Target, urease subunit gamma: MGMNLSPKEMERLTVFMAAELARRRKDRGVKLNHPETVAYISDWACEAAREGKSVSRIRSEATQLLTREDVMEGVPELVDMIQVEPVFPDGTKLVTIHDPIRADDPEQLETVDPAPDADLETEGSR

Starting design, a 65-residue minibinder: SWTPKERELYSLLVQKAEAILDYKDEKFLKKGNVSEEYRRAYEEKSDRLYDRIQEVMREIARENQ

In silico complex, binder last:
Amino acid sequence: MGMNLSPKEMERLTVFMAAELARRRKDRGVKLNHPETVAYISDWACEAAREGKSVSRIRSEATQLLTREDVMEGVPELVDMIQVEPVFPDGTKLVTIHDPIRADDPEQLETVDPAPDADLETEGSR
Amino acid sequence: SWTPKERELYSLLVQKAEAILDYKDEKFLKKGNVSEEYRRAYEEKSDRLYDRIQEVMREIARENQ
């Protein structure tokens, strides 16, 4: 039976579960520490890539997931860059997310317009 | 509703994620300078959870046949 998870598959599953714990803590009003914050954003990016969002869109939307209220003091400045290698439908790509925690509170979050994918700019597709 | 084995798998995944989060937070707070005893205990726990998760996944697969 080939039911064993490879180290890479176990790593992805672990990030998912760590992010699930982080989400539950956030929902309960517990502020996230450094690794919980990284896991939260990393898991979201991996799922967004699987959904087919572009690197550019992931980079911009990832900055609107958490606010300073969601994390422990000092964490926004310590999480200045997150690098992940999510699996896109067309392969694995590096995504670098800069300064992902920018808003002080949910009222400052922005609705990020989707970055155009190549196919979204064709004539008549509007 | 989940079977008992599915609930066990969930619990094991939670335990593994908690262990990793706790270890990474400690390592971050200590600027990488965790003791060898702490690191070894974490690695042993993580390896045991990895093996148990694999075993439970195989058991679930057999029960669904």

The site on the target is mostly helical. Met10, Leu13, Thr14, Met17, Ala18 and Leu21 form a largely nonpolar stretch, followed by the positively charged Arg24 and Arg25. The site also takes in the N-terminal loop around Met3, Asn4 and Leu5, and a patch made of Asn33, His34, Pro35, Glu36 and Leu78. The binder's first helix covers the nonpolar stretch, the arginines and the patch, while its second helix mainly meets the N-terminal loop.

Every structure and binding effect here is computed rather than measured. Each round makes a replacement in the running best, initially the starting design, and is judged against it.

## Round 1

What does N33K do in a loop of the binder?

Prediction: The replacement is predicted to be harmless, but brings no gain. Neither asparagine nor lysine keeps up any contact with the target here, which probably explains why the added charge matters so little. The starting design remains the running best.

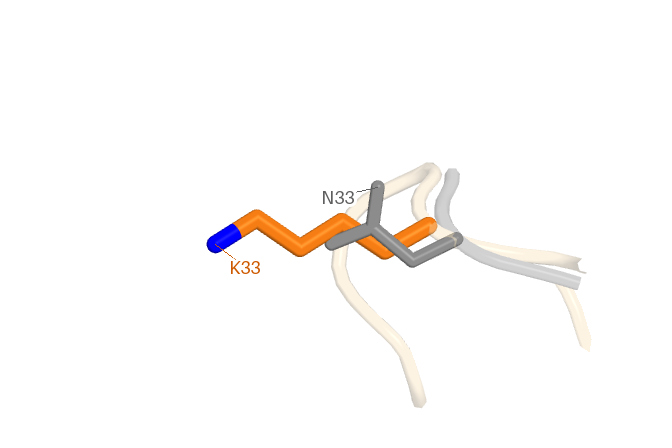
N33K is shown with the old side chain gray and the new one orange; target residues, blue in the close-ups, are too distant to appear here. In every panel, a dashed line is a polar contact in that particular model; the discussion ignores those that don't recur across predictions.

## Round 2

How does Q54N, a shorter amide in the second helix, fare?

Prediction: It is superior by the score, and Asn54 is carried forward. Like the glutamine, it rests against target Asn4 and Leu5 and hydrogen-bonds to the Leu5 backbone. A shorter side chain may give up less freedom on binding, but the contacts themselves do not explain the gain.

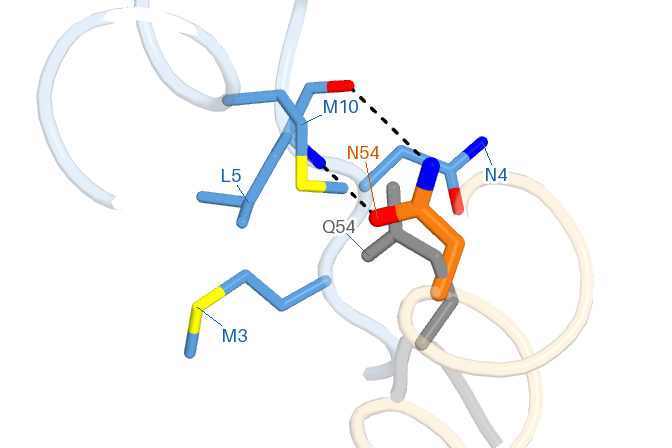
Q54N is shown with target Met3, Asn4, Leu5 and Met10.

## Round 3

What follows when D25F puts an aromatic ring in the first helix?

Prediction: The predicted effect is negative, so Asp25 stays. The aspartate lies against target Asn33 and Pro35, whereas the variant cannot be placed reliably on the target. The bulky, nonpolar ring may suit this partly polar patch poorly.

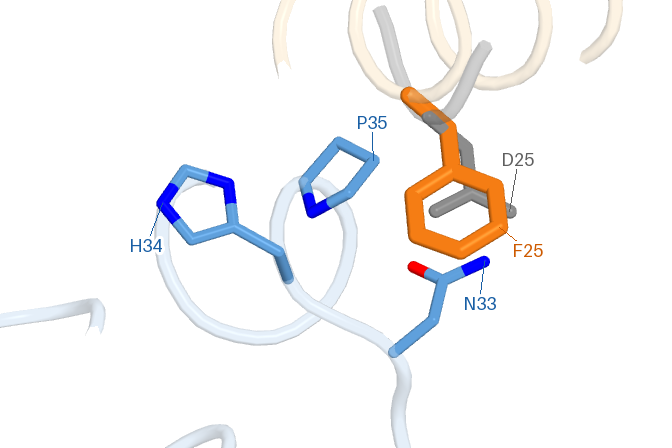
D25F appears beside target Asn33, His34 and Pro35.

## Round 4

Does Y50W, exchanging one aromatic residue for another in the second helix, matter?

Prediction: The variant is inferior by the score, and Tyr50 is retained. Tyrosine both touches target Met10 and hydrogen-bonds to the backbone of target Leu5. Tryptophan keeps the Met10 contact but loses the bond, suggesting that its ring NH cannot stand in for the tyrosine hydroxyl.

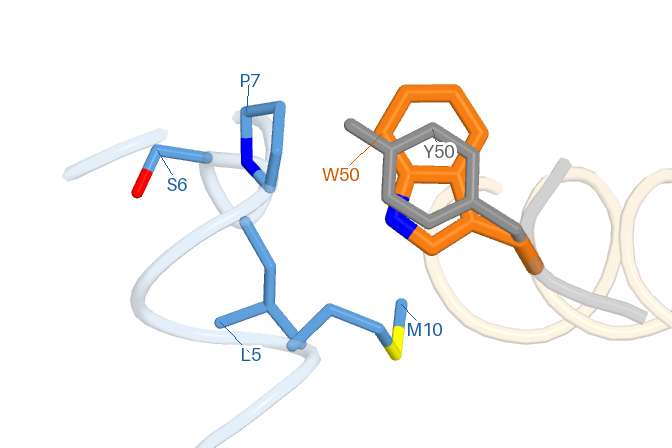
Y50W is drawn with target Leu5, Ser6, Pro7 and Met10.

## Round 5

What happens when E18D shortens an acidic side chain in the first helix?

Prediction: This is predicted to be harmful and is not kept. Glu18 lies along target Leu21 and forms a salt bridge with target Arg25. No dependable binding arrangement emerges for the variant. Aspartate has the same charge but one methylene less, so it may lack the reach for those contacts.

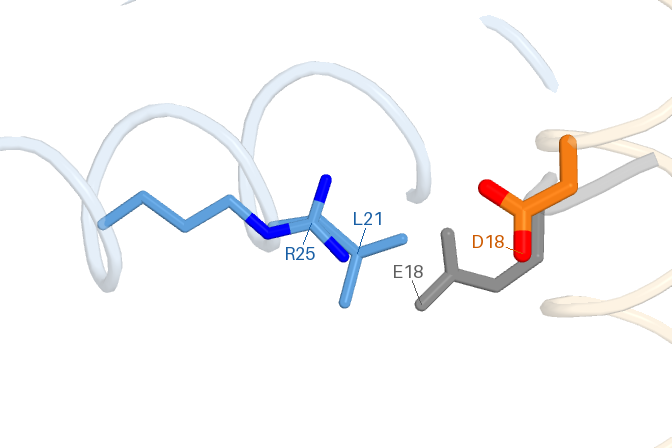
E18D is shown near target Leu21 and Arg25.

## Round 6

How does the second helix respond to M57K?

Prediction: The predicted effect is strongly negative, and Met57 stays. Methionine makes a nonpolar contact with target Leu5, while the lysine variant's position on the target is uncertain. Both side chains are long and flexible, so the likely problem is the cost of drawing a charge out of water and setting it against a leucine.

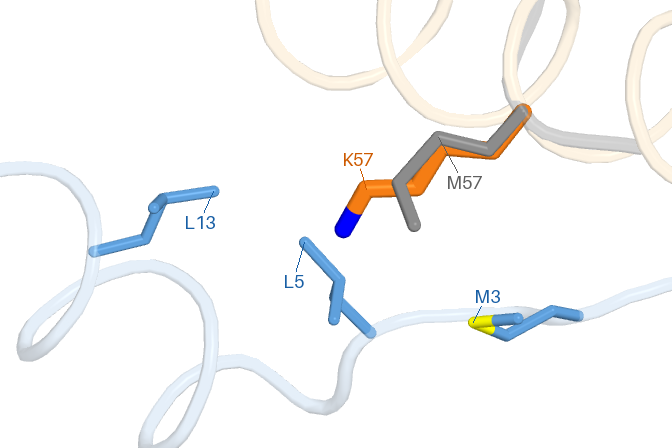
The M57K variant is laid onto the earlier design's pose, with target Met3, Leu5 and Leu13.

## Round 7

What comes of N54V, which trades an amide for a branched hydrocarbon?

Prediction: By the score it is far inferior, leaving Asn54 in place. The asparagine contacts target Asn4 and Leu5 and bonds to the Leu5 backbone. Valine's side chain cannot form a hydrogen bond, a plausible reason for the drop, although the modelled complex is too uncertain to confirm it.

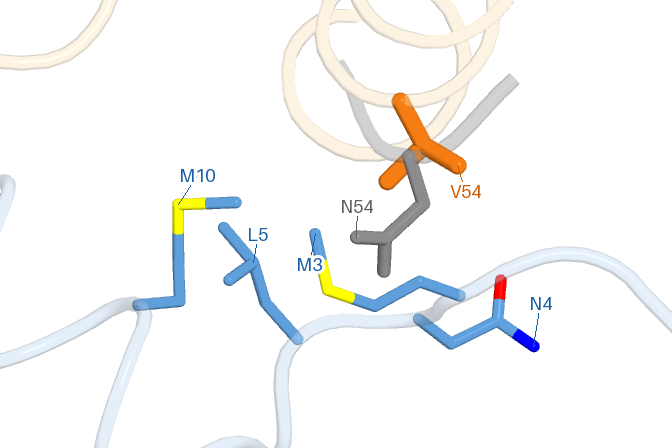
N54V appears with target Met3, Asn4, Leu5 and Met10.

## Round 8

Where does K24I, in the first helix, leave the design?

Prediction: It is predicted to be very harmful, so Lys24 is retained. The lysine leans on target Pro35, and the variant has no trustworthy bound model. Isoleucine might seem a natural partner for proline, so that contact alone does not explain the loss. Lysine's length, flexibility or charge could each matter.

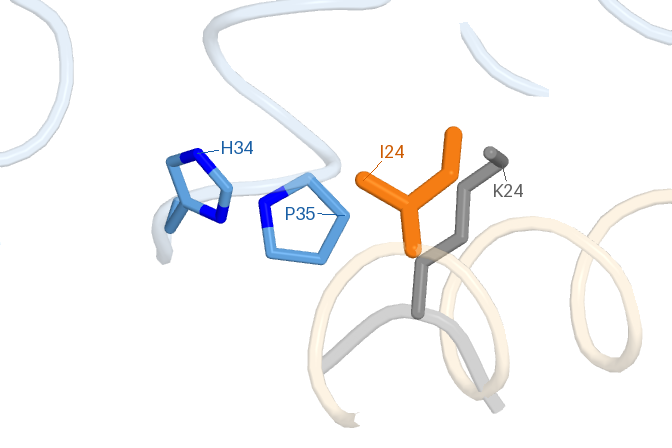
K24I is drawn beside target His34 and Pro35.

## Round 9

What if E18V makes binder position 18 nonpolar?

Prediction: The predicted effect is negative, and Glu18 stays. Valine could in principle touch target Leu21, as glutamate does, but it cannot form the salt bridge to target Arg25, and the variant's placement is unresolved. Together with E18D, this suggests that the position needs both charge and length.

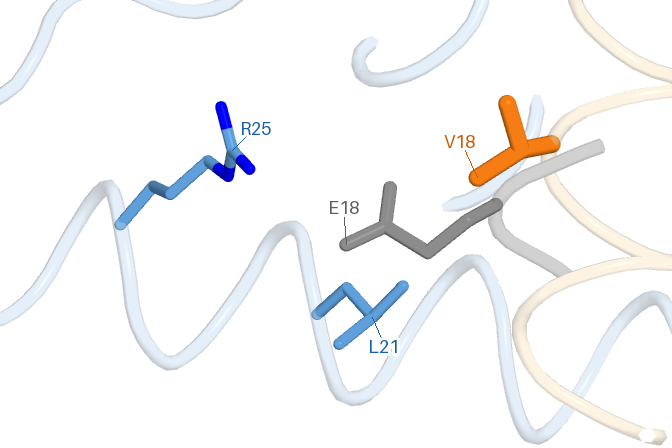
E18V is shown with target Leu21 and Arg25.

## Round 10

How does D25Q, a neutral amide in place of an acid, compare with the running best?

Prediction: The replacement is predicted to be helpful, and Gln25 joins Asn54 in the running best. It touches the same target residues as aspartate, Asn33 and Pro35, so no new contact accounts for the gain. Removing the charge while staying polar may help, which would also fit the poor result with phenylalanine.

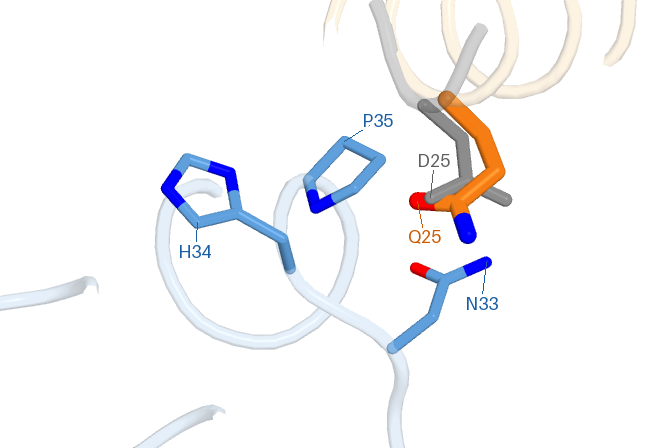
D25Q appears next to target Asn33, His34 and Pro35.

## Round 11

What is the effect of Y10F, which removes a hydroxyl from the first helix?

Prediction: The variant is far inferior by the score and is set aside. Tyr10 rests on target Met17 and hydrogen-bonds to target Arg24. Phenylalanine keeps the ring but cannot make that bond, and the variant finds no convincing fit. The hydroxyl therefore seems to be an important part of this contact.

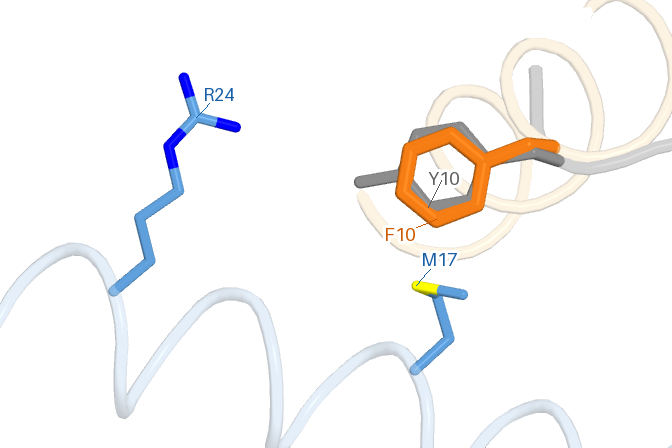
Y10F is drawn with target Met17 and Arg24.

## Round 12

What happens when V14E adds an acid to the first helix?

Prediction: The predicted effect is positive, and Glu14 is carried forward. Val14 only grazes target Met17 and Leu21. The longer glutamate settles against Met17 and forms a salt bridge with target Arg24. It probably gains by offering methylenes to the nonpolar surface and a carboxylate to the neighbouring positive charge.

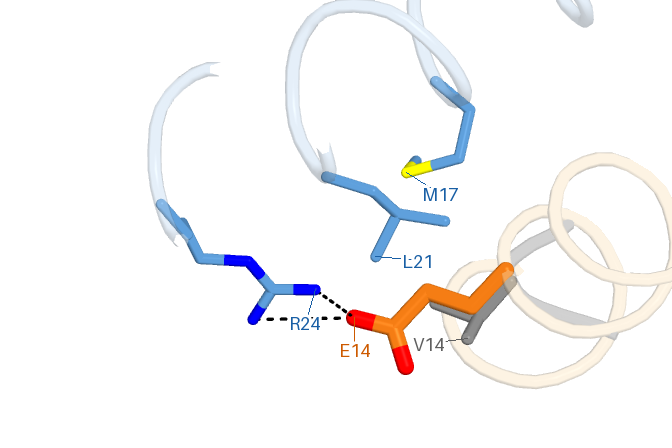
V14E is shown among target Met17, Leu21 and Arg24.

## Round 13

How does N54Q, restoring the starting residue, fare in the present design?

Prediction: The two are about level by the score, so Asn54 stays. Here asparagine touches target Asn4 and bonds to the backbone of target Leu5; glutamine does both and also lies against Leu5. The advantage of asparagine in round 2 is not evident here, so it may depend on the rest of the sequence.

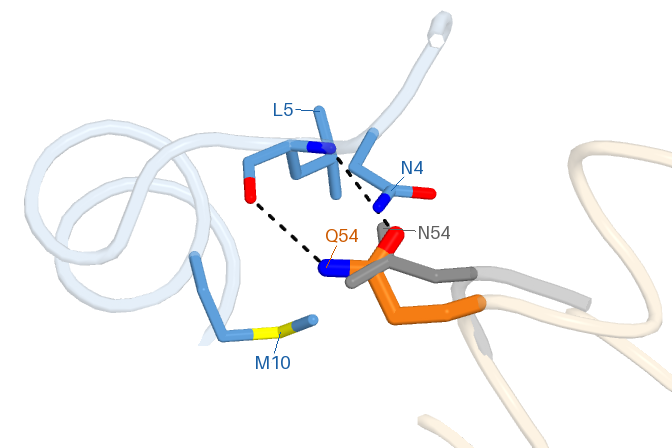
N54Q appears with target Asn4, Leu5 and Met10.

## Round 14

Does shortening the amide with Q25N make a difference?

Prediction: The predicted effect is neutral, and Gln25 is retained. Both amides sit against target Asn33 and Pro35. Since asparagine is about the size of aspartate, the result hints that the earlier gain at this position owes more to losing the charge than to adding length.

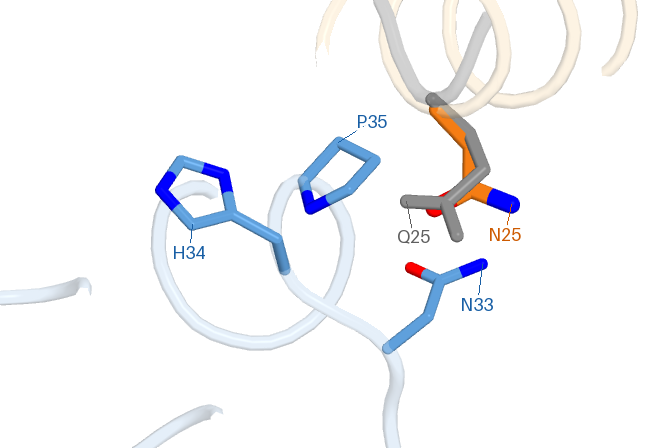
Q25N is drawn near target Asn33, His34 and Pro35.

## Round 15

What does A17L, a larger nonpolar residue in the first helix, do?

Prediction: It is predicted to be severely harmful, and Ala17 stays. Alanine's methyl group nestles against target Met17 and Ala18, where the binder and target helices come close. The variant cannot be positioned with any certainty. Leucine suits the surface chemically, but probably has too little room.

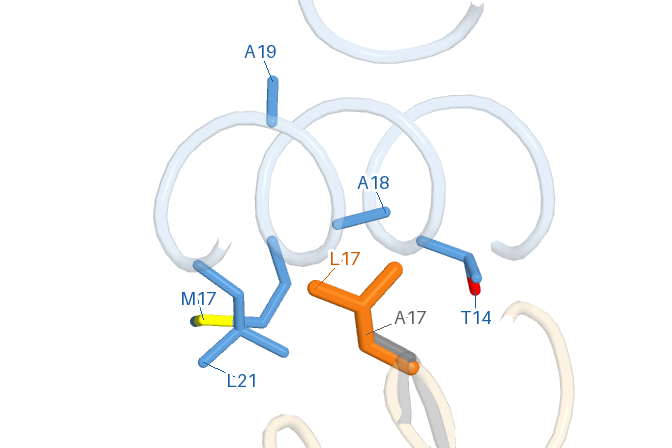
The A17L variant is laid onto the earlier design's pose, with target Thr14, Met17, Ala18, Ala19 and Leu21.

## Round 16

How does I20L, an exchange of isomers in the first helix, turn out?

Prediction: Leucine is superior by the score, and Leu20 enters the running best. Both residues contact target Thr14, so the gain involves no new partner. Leucine branches farther from the backbone and generally favors helices more than isoleucine does, and either feature might improve the fit.

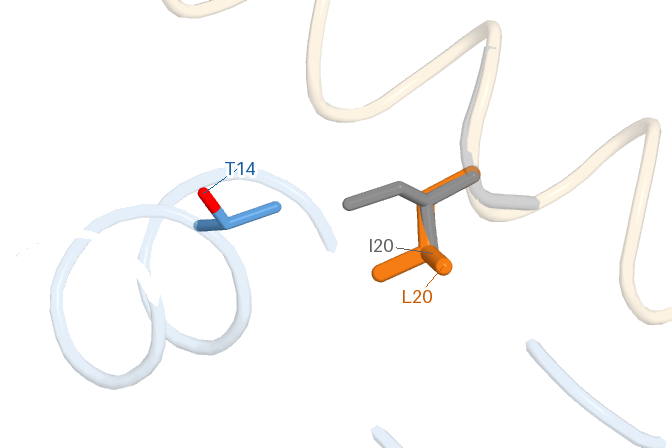
I20L is shown beside target Thr14.

## Round 17

What results from L21H in the binder's first helix?

Prediction: The predicted effect is strongly negative, so the leucine is kept. Binder Leu21 spans target Ala18, Leu21, Pro35 and Glu36, linking the nonpolar stretch to the adjacent patch. How the histidine variant would sit is unclear. Its flat, polar ring probably fills this space less well than leucine's hydrocarbon.

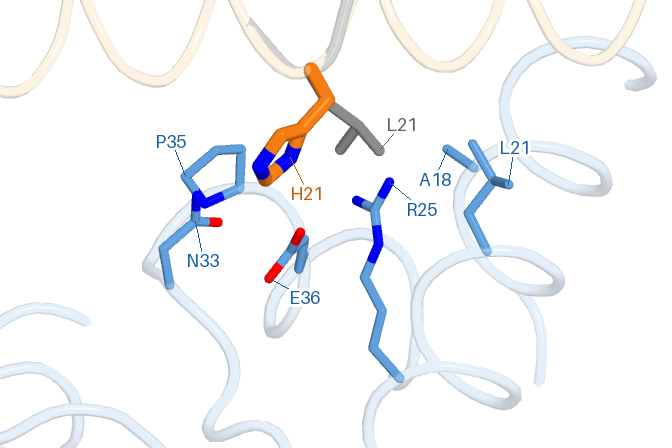
The L21H variant is laid onto the earlier design's pose, with target Ala18, Leu21, Arg25, Asn33, Pro35 and Glu36.

## Round 18

What if N54D puts a negative charge at binder position 54?

Prediction: This is predicted to be harmless but no improvement, and Asn54 stays. Aspartate preserves the contact with target Asn4 and the hydrogen bond to the backbone of target Leu5. Binder Tyr50 also gains a bond to the backbone of target Ser6, without evident benefit. Asparagine, glutamine and aspartate all bond to Leu5, which may be what separates them from valine.

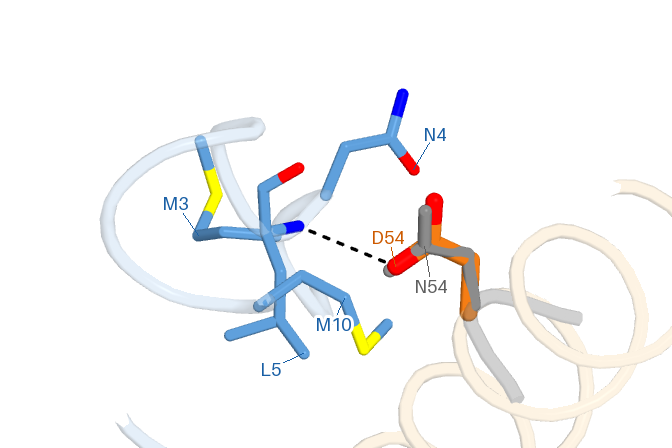
N54D appears with target Met3, Asn4, Leu5 and Met10.

## Round 19

How does Q25N fare now that the binder carries Leu20?

Prediction: Once again the predicted effect is neutral, and Gln25 remains. Either amide meets target Asn33 and Pro35. Elsewhere, binder Ala61 picks up a contact with target Met3, but this brings no clear advantage.

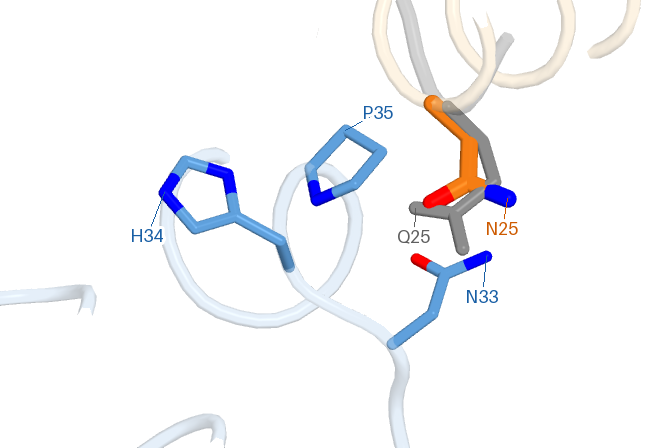
Q25N is shown alongside target Asn33, His34 and Pro35.

## The overall best

The best design carries V14E+I20L+D25Q+Q54N. It is far superior to the starting design by the score, and its interface is predicted with confidence.

Its sequence: SWTPKERELYSLLEQKAEALLDYKQEKFLKKGNVSEEYRRAYEEKSDRLYDRINEVMREIARENQ

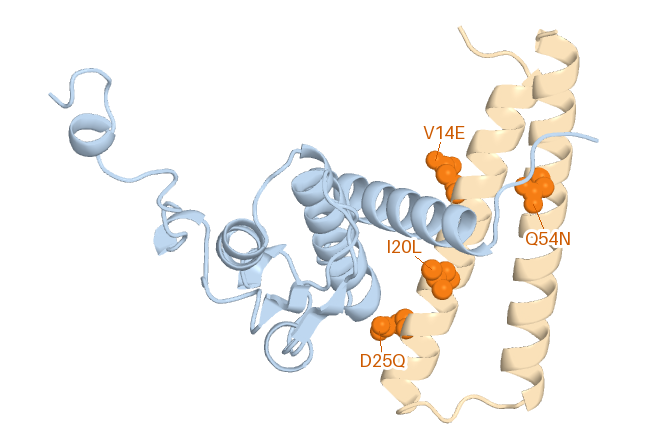
The whole final complex shows the target in pale blue and the binder in pale orange, with orange spheres for the side chains that differ from the start.

## What this target wants from a binder

Along the target's nonpolar stretch, the predictions favor closely fitted hydrocarbon side chains on the binder's first helix: a small Ala17, with leucines at 20 and 21. At the arginines they favor polar groups with enough reach, namely binder Tyr10 and Glu14 for target Arg24, and binder Glu18 for target Arg25. Near target Pro35, they favor lysine at binder position 24 and a neutral amide at 25.

For the target's N-terminal loop, the predictions favor side chains that hydrogen-bond to its backbone: binder Tyr50, and asparagine at 54, where glutamine and aspartate do comparably in the later designs. Binder Met57 supplies a nonpolar partner for target Leu5. Binder Leu13, Lys16, Phe28, Ile53 and Arg58 also contact the target, but their preferences are untested.

The largest predicted losses, and so the binder changes most worth avoiding, come from extra bulk at 17, histidine at 21, isoleucine at 24, valine at 54, lysine at 57 and removal of the hydroxyl at 10. The predictions also argue against shorter side chains at 18, phenylalanine at 25 and tryptophan at 50.